# A minibinder against the MaoC-like domain of ChsH3

Target, from Mycobacterium tuberculosis enoyl-CoA hydratase ChsH3: APERAPDLQVAMPILPQQALLYRLCGDRNPLHSDPEFAAAAGFPRPILHGLCTYGMTCKAIVDALLDSDATAVAGYGARFAGVAYPGETLTVNVWKDGRRLVASVVAPT

Starting binder, 91 residues: GKLPIDAELLLLGDDEKEEKKKFKKVLKKLLKEMVYEIFQKENYKKIVEEIKSMGVKDKKEIKIMIRQLKKVYYEHFLIKFFQIFQKRFIN

This is the structural model for those sequences.
């Protein structure tokens, strides 16, 4: 992430039931729904699907900066570096760099 | 805090506006229709049963969760759309 202050910060709440809804799109891995499975994998509770956060992040930026017009986007890519949990509110930090928007999504400590 | 995701968006330039106008109509229509089709007929019944299995029985809460799920599908298909169509705009 750039060292300068972000040009925009967007709150992105994750619903408590977010993963239970997202699994209906096809990814029914119990890591995202079963507390015992998540504990066995080393997590305090079920984690959100990375692709769910990926889609939510894109939509949040498009809504906040592009007037909800997804056709303004020529490319979108992301790198997953950690986990997010249902019920958290993430902060999407956005930096404008010409025709490029750089984002860093931060979970609360 | 932890950093679940780093992301980058590349925006279309002004020189691509005419192509964007036609593309915008198609995208908006396509995504709405795809989400609409998912909530038709037998699929709607299955979705309602899945929501009920989560312990939600109040009709108003079910409607709220259906609305939330439509947003979830939109976000999911948006990513799929970019995989299919963005190759036409990036070199």
């Amino acid at each position: 992430a750039p060292e300068r202050a972000p040009d925009l910060q967007v709150a992105m709440p994750i619903l408590p039931q977010q993963a239970l809804l997202y699994r209906l799109c096809g990814d029914r891995n119990p890591l995202h729904s079963d507390p015992e499975f998540a504990a066995a994998a080393g997590f305090p509770r079920p984690i959100l699907h990375g692709l769910c956060t990926y889609g939510m992040t894109c939509k949040a930026i498009v809504d906040a900066l592009l007037d909800s017009d997804a056709t303004a986007v020529a490319g979108y890519g992301a790198r997953f570096a950690g986990v997010a949990y249902p019920g958290e509110t993430l902060t999407v930090n956005v930096w404008k760099d010409g025709r490029r928007l750089v984002a860093s999504v931060v979970a609360p400590t | 805090g932890k950093l679940p995701i780093d992301a980058e968006l590349l925006l279309l330039g002004d020189d691509e506006k005419e192509e964007k106008k036609k593309f915008k109509k198609v995208l908006k229509k396509l995504l709405k229709e795809m989400v609409y089709e998912i909530f038709q007929k037998e699929n709607y019944k299955k979705i309602v049963e899945e929501i009920k299995s989560m312990g939600v029985k109040d009709k108003k809460e079910i409607k709220i969760m259906i609305r939330q799920l439509k947003k979830v599908y939109y976000e999911h298909f948006l990513i799929k759309f970019f995989q299919i169509f963005q190759k036409r705009f990036i070199n």

Binder residues 2–11 form a strand that hydrogen-bonds to two target segments, A74–G82 and R99–A107. Binder helix 1 lies against target D69 and T71, and helix 2 against target L20, L24 and R28. Helix 3 runs across target L15–C25 and Y54–K59 to target V73–Y76.

All structures and binding outcomes here are computed, not measured. Each round modifies the parent sequence, the best design so far, and its substitutions are kept only where stated.

## Helix 3 and the strand

Round 1 tests Q68->K + L69->G + Q86->N. Binder Q68 contacts target L15 and Q17, L69 rests on target L21 and L24, and Q86 meets target G75 and Y76. Predicted binding is far weaker. K68 and G69 only graze the target, while N86 hydrogen-bonds to target Y54. Lost packing and a helix-destabilizing glycine are plausible causes, though neither is isolated.

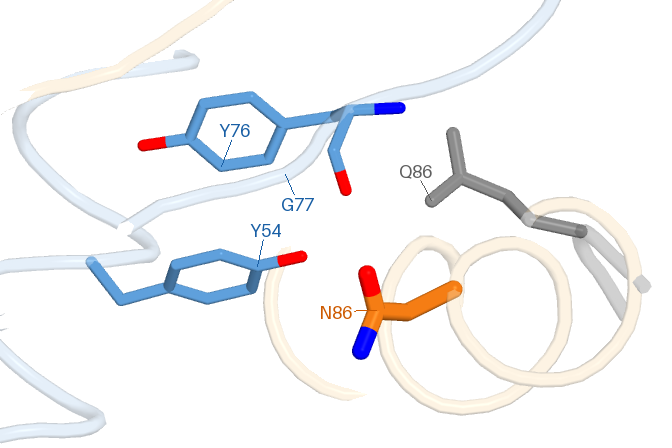
Q86->N near target Y54, Y76 and G77, with the old binder overlaid on the new pose (old side chain gray, new orange, target blue). Each close-up shows one of several predicted models, with close polar atoms joined by dashes; the discussion ignores those that don't recur across predictions.

Round 2 makes K2->I + E8->D + L11->D. All three original residues pair with the target backbone; E8 also forms a salt bridge with target R100, and L11 contacts target L66, R99 and L101. Predicted binding weakens. The pose shifts, I2 and D8 change backbone partners, and D11 loses steady contact, suggesting that a hydrophobic anchor has gone.

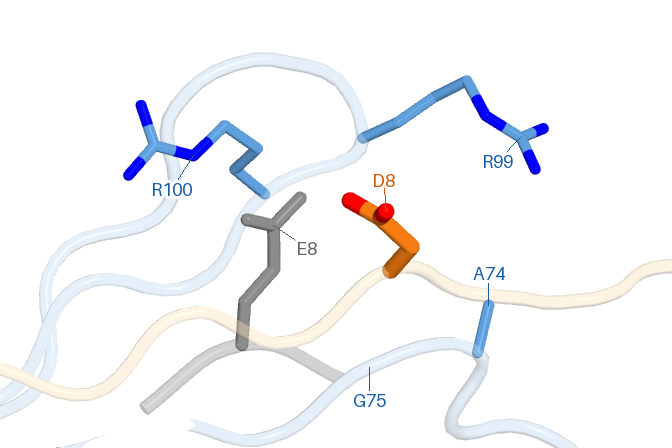
E8->D near target A74, G75, R99 and R100, with the old binder overlaid on the new pose.

In round 3, I5->K + L10->T + E75->N, binder I5 starts among target T53, Y54, A78, F80 and V105. L10 touches target G75, and E75 touches target G55, M56 and K59. Predicted binding is about the same. K5 lies against target R79, T10 retains backbone bonds, and N75 keeps target G55. New contacts from binder K2 may offset the lost packing.

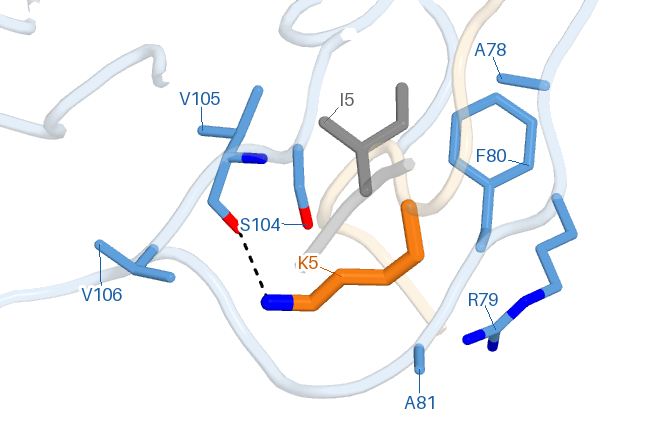
I5->K near target A78, R79, F80 and V105.

Round 4 brings P4->K + L10->Y + F82->L. P4 touches target V83, A84, V106 and A107, L10 touches target G75, and F82 covers target C58, V73 and Y76. Predicted binding is stronger, and this becomes the parent sequence. K4 adds a backbone bond to target V105, Y10 reaches target R100, and L82 keeps target V73. Gaining the backbone NH that proline lacks may improve strand pairing, but the substitutions share the credit.

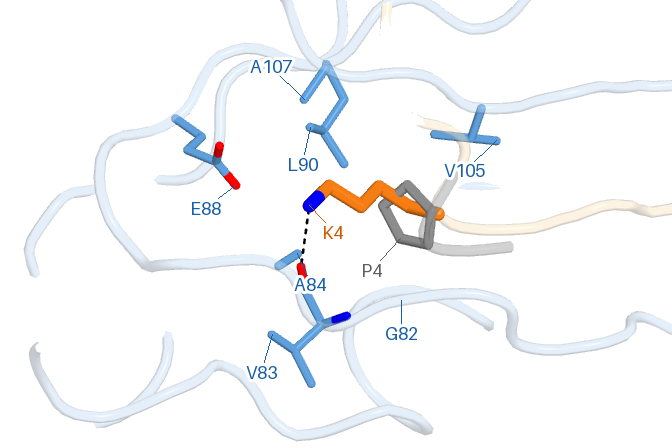
P4->K near target G82, V83, L90 and V105.

Round 5 tries K4->A + L9->I. K4 leans on target V83 and L90, while L9 sits among target I61, V73, Y76 and L101. Slightly stronger predicted binding carries both forward. A4 preserves the strand pairing and I9 keeps the same neighbors, suggesting that position 4 works mainly through its backbone.

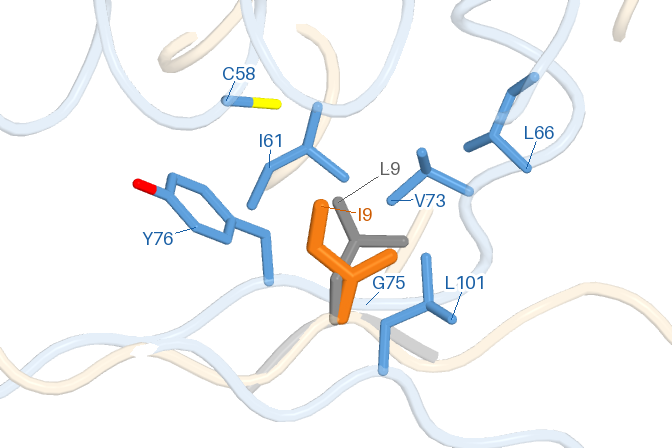
L9->I among target I61, V73, Y76 and L101.

## Strand side chains and the flanking helices

Round 6 introduces Y10->E + K28->R. Y10 lies against target G75 and R100, and K28 brushes target D69 and T71. Predicted binding hardly changes. E10 loses target R100 but keeps its backbone bonds, which may be sufficient. Binder R28 makes no lasting contact.

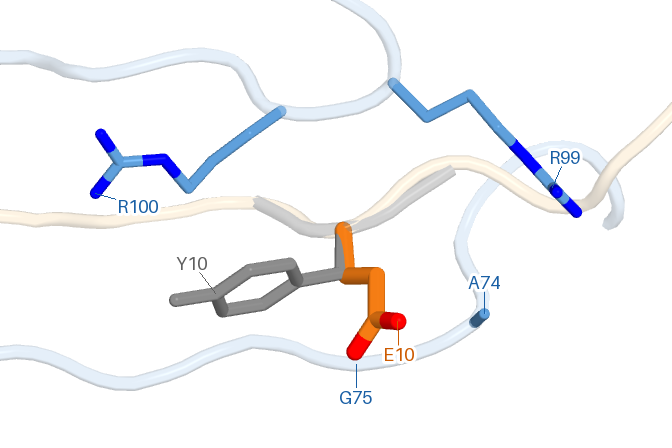
Y10->E near target A74, G75, R99 and R100.

Round 7 pairs I5->L + Y10->L. I5 contacts target T53, T57, F80 and V105, and Y10 contacts target G75 and R100. Predicted binding stays level. L5 trades target T57 for target Y54 and A78, while L10 settles against target A74 and R99, apparently an even exchange of packing.

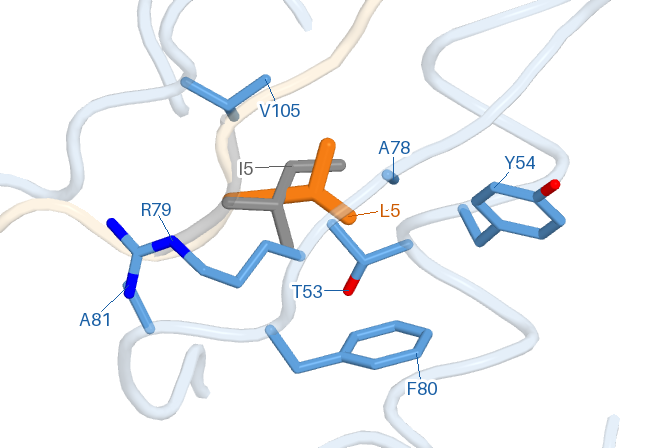
I5->L among target T53, Y54, F80 and V105.

In round 8, A7->V + Y10->L + M54->G, binder A7 initially pairs with target A103, Y10 touches target G75 and R100, and M54 touches target L20. Predicted binding is similar. V7 adds packing with target T57, Y76, A78 and A103, L10 retains target R100, and G54 loses contact. Gain and loss may cancel, or both may be small.

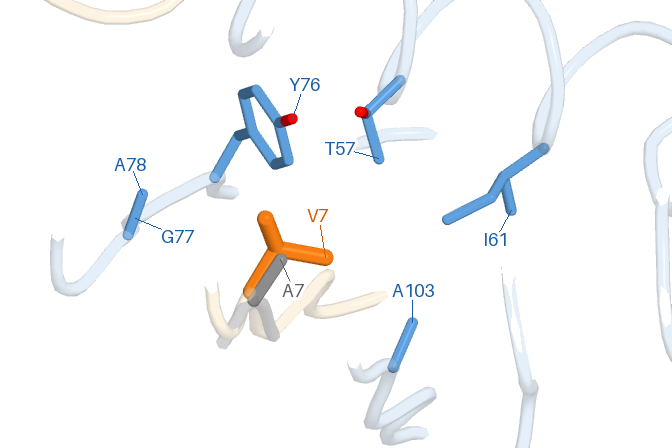
A7->V among target T57, Y76, A78 and A103.

Round 9 makes G1->Q + I9->L + F85->V. G1 skims target V106–T109, I9 occupies the pocket around target I61, and F85 rests on target A74. Predicted binding strengthens slightly, giving a new parent sequence. Q1 lies against target V106, L9 keeps the pocket, and V85 makes only glancing contact. The added terminal packing could contribute, though it is not tested alone.

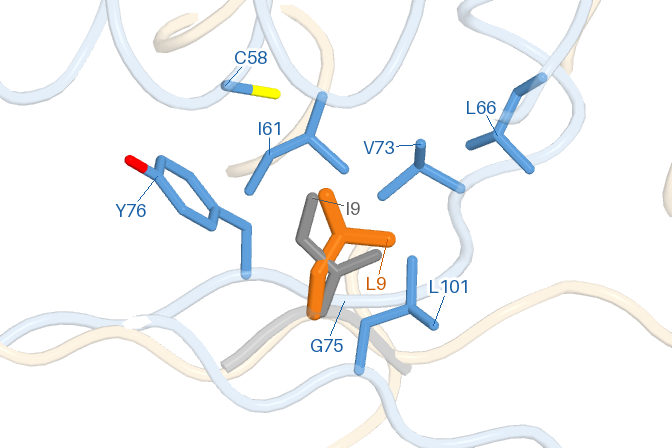
I9->L among target I61, V73, Y76 and L101.

Round 10 tests L3->F + Q68->S. L3 touches target A81 and S104, and Q68 engages target L15 and Q17. There is little change in predicted binding. F3 moves to target V106, while S68 loses the hydrogen bond to target Q17, which therefore seems dispensable.

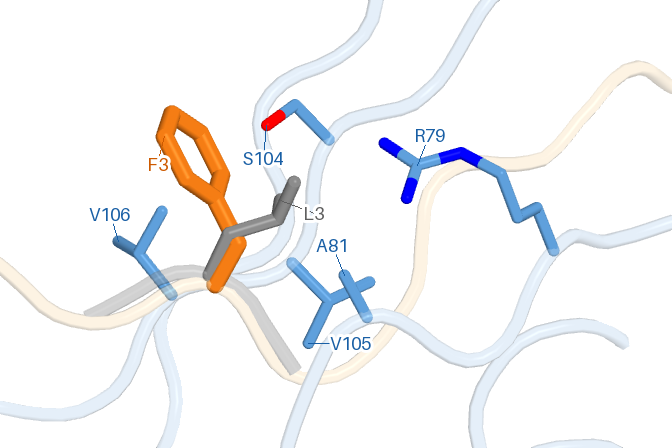
L3->F near target A81, S104 and V106.

## Around target D69–G75

Round 11 tries K20->E + L82->Y. K20 forms a salt bridge with target D69 and a hydrogen bond with target T71; L82 touches target V73 and Y76. Predicted binding holds steady. E20 disengages, while Y82 adds contact with target C58 and a hydrogen bond to the target A70 backbone, possibly compensating.

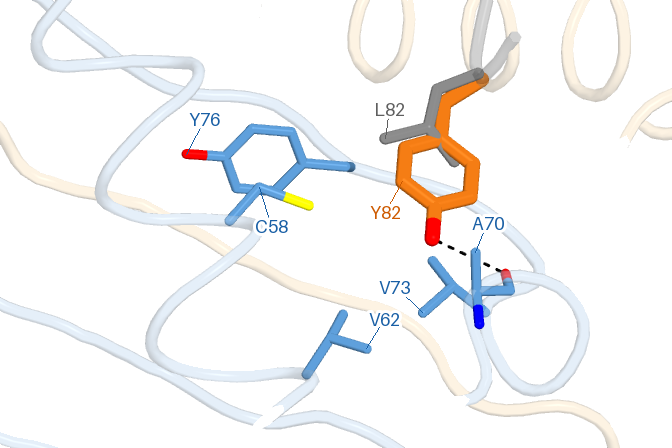
L82->Y near target C58, A70, V73 and Y76.

Round 12 combines Y10->E + L12->W + V72->K. Y10 contacts target G75 and R100, L12 pairs with target A72, and V72 sits against target L21 and Y22. Predicted binding becomes far weaker. E10 gains a salt bridge with target R99, W12 exchanges the pairing for a bond to target T71, and K72 lies against target L15 and L21. Since E10 was tolerated in round 6, the likelier causes are tryptophan's bulk or lysine's charge among leucines.

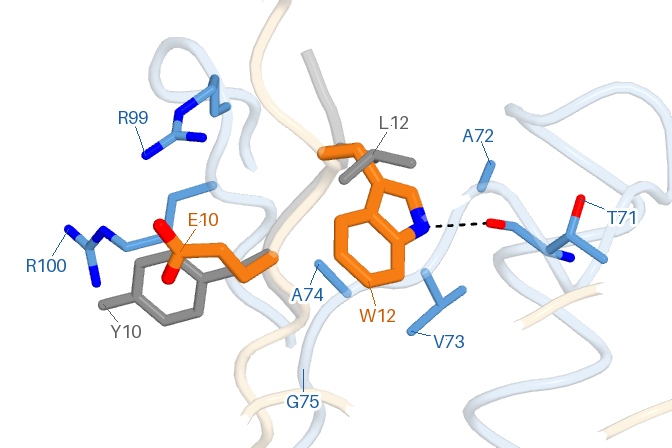
Y10->E + L12->W near target T71–G75, R99 and R100.

Round 13 makes K20->Y + K87->W. K20 bonds to target D69 and T71, whereas K87 has no steady partner. Predicted binding is essentially unchanged. Y20 only brushes target V73 and A74, and W87 remains unengaged, so the salt bridge appears nonessential.

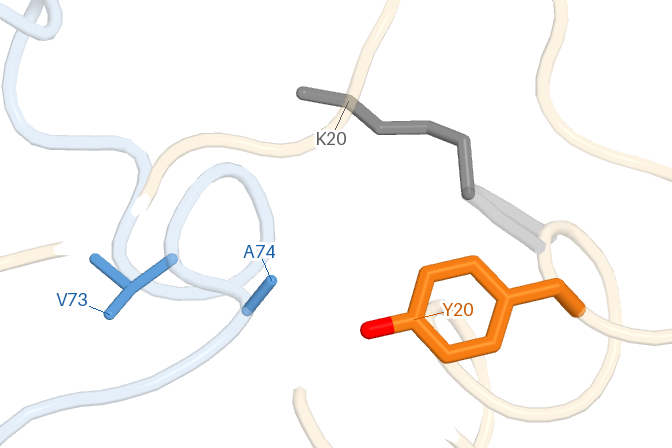
K20->Y near target V73 and A74, with the old binder overlaid on the new pose.

Round 14 introduces Q1->G + Y10->L + K20->R. Q1 touches target V106, Y10 touches target G75 and R100, and K20 engages target D69 and T71. Slightly weaker predicted binding follows. G1 makes only faint contact, L10 retains target R100, and R20 preserves the salt bridge. Lost packing at position 1 would fit round 9, although that remains an inference.

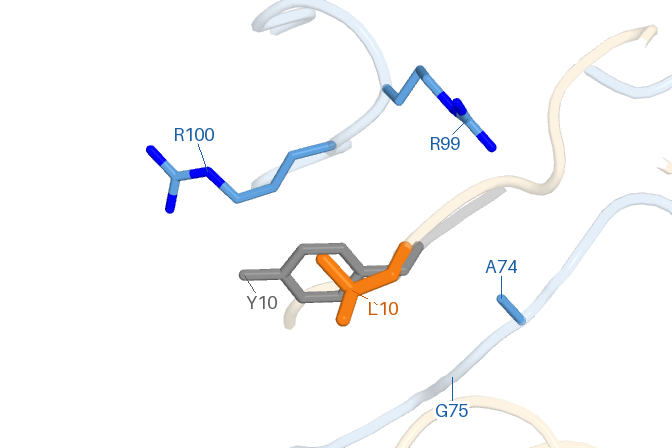
Y10->L near target A74, G75, R99 and R100.

## The helical faces and the strand's N-terminal portion

Round 15 tests A7->V + H76->I. A7 touches target A78, while H76 contacts target C25 and hydrogen-bonds to target Y22. Predicted binding remains comparable. V7 again packs more widely, and I76 keeps its neighbors without the hydrogen bond. As in round 8, a loss elsewhere could mask any benefit from valine.

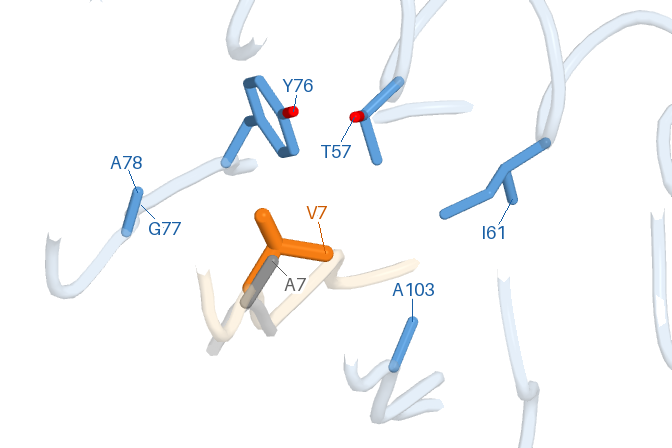
A7->V among target T57, Y76, A78 and A103.

Round 16 brings Y73->K + Q86->N. Y73 touches target C25 and bonds to the target L24 backbone; Q86 touches target G75 and bonds to the target Y76 backbone. Predicted binding is stronger, so both enter the parent sequence. K73 keeps only target C25, and N86 only the bond to target Y76, leaving the gain unexplained by contacts. The result does suggest that round 1's loss arose from positions 68 and 69.

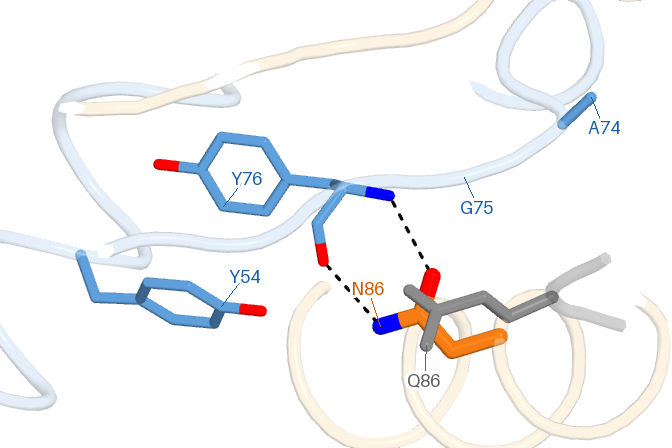
Q86->N near target Y54, A74, G75 and Y76.

Round 17 tries K2->E + F23->R. K2 pairs with target A107, and F23 rests on target T71. Predicted binding barely moves. E2 adds contact with target T109, and R23 bonds to the target V73 backbone. Both keep the original contacts, which may explain the tolerance.

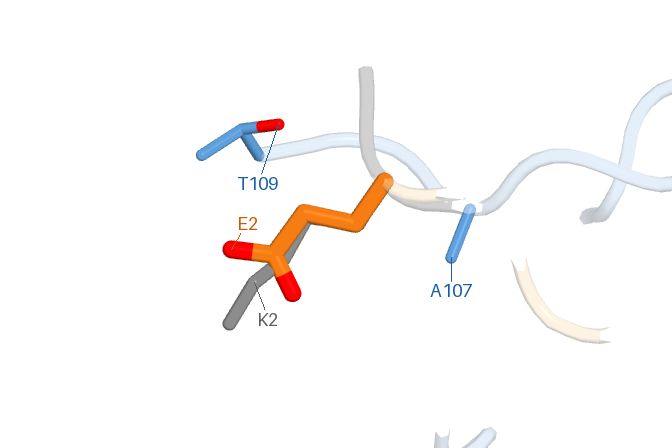
K2->E near target A107 and T109.

## The whole interface

The best design comes from round 16, with far stronger predicted binding than the start. It carries G1->Q + P4->A + L10->Y + Y73->K + F82->L + F85->V + Q86->N.

Final binder: QKLAIDAELYLLGDDEKEEKKKFKKVLKKLLKEMVYEIFQKENYKKIVEEIKSMGVKDKKEIKIMIRQLKKVKYEHFLIKFLQIVNKRFIN

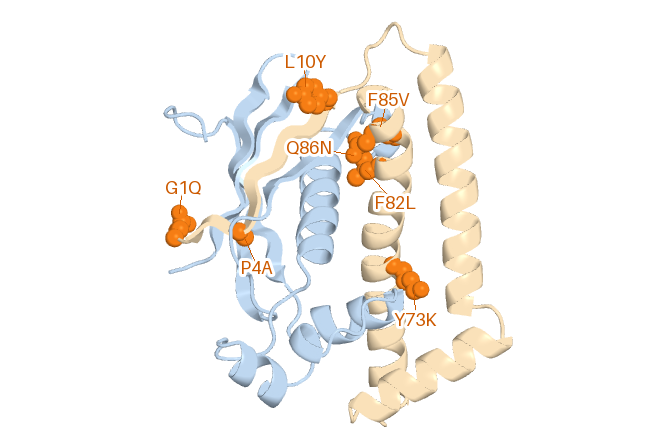
The final complex, with the target pale blue, the binder pale orange and side chains that differ from the start as orange spheres.

The predictions favor a binder strand paired with the target along both edges, with a backbone NH at position 4, where alanine suffices. Leucine or isoleucine at 9 suits the hydrophobic pocket around target I61, and the best design keeps leucines at 11 and 12. Glutamine at 1 may help slightly, while positions 5 and 10 accept varied chemistry.

On helix 3, the predictions favor nonpolar L69 and V72 against the patch around target L21, together with the K73 and N86 pair. The salt bridge from binder position 20 appears optional. The changes to avoid, each seen only in combination, are glycine at 69, lysine at 72, aspartate at 11 and tryptophan at 12.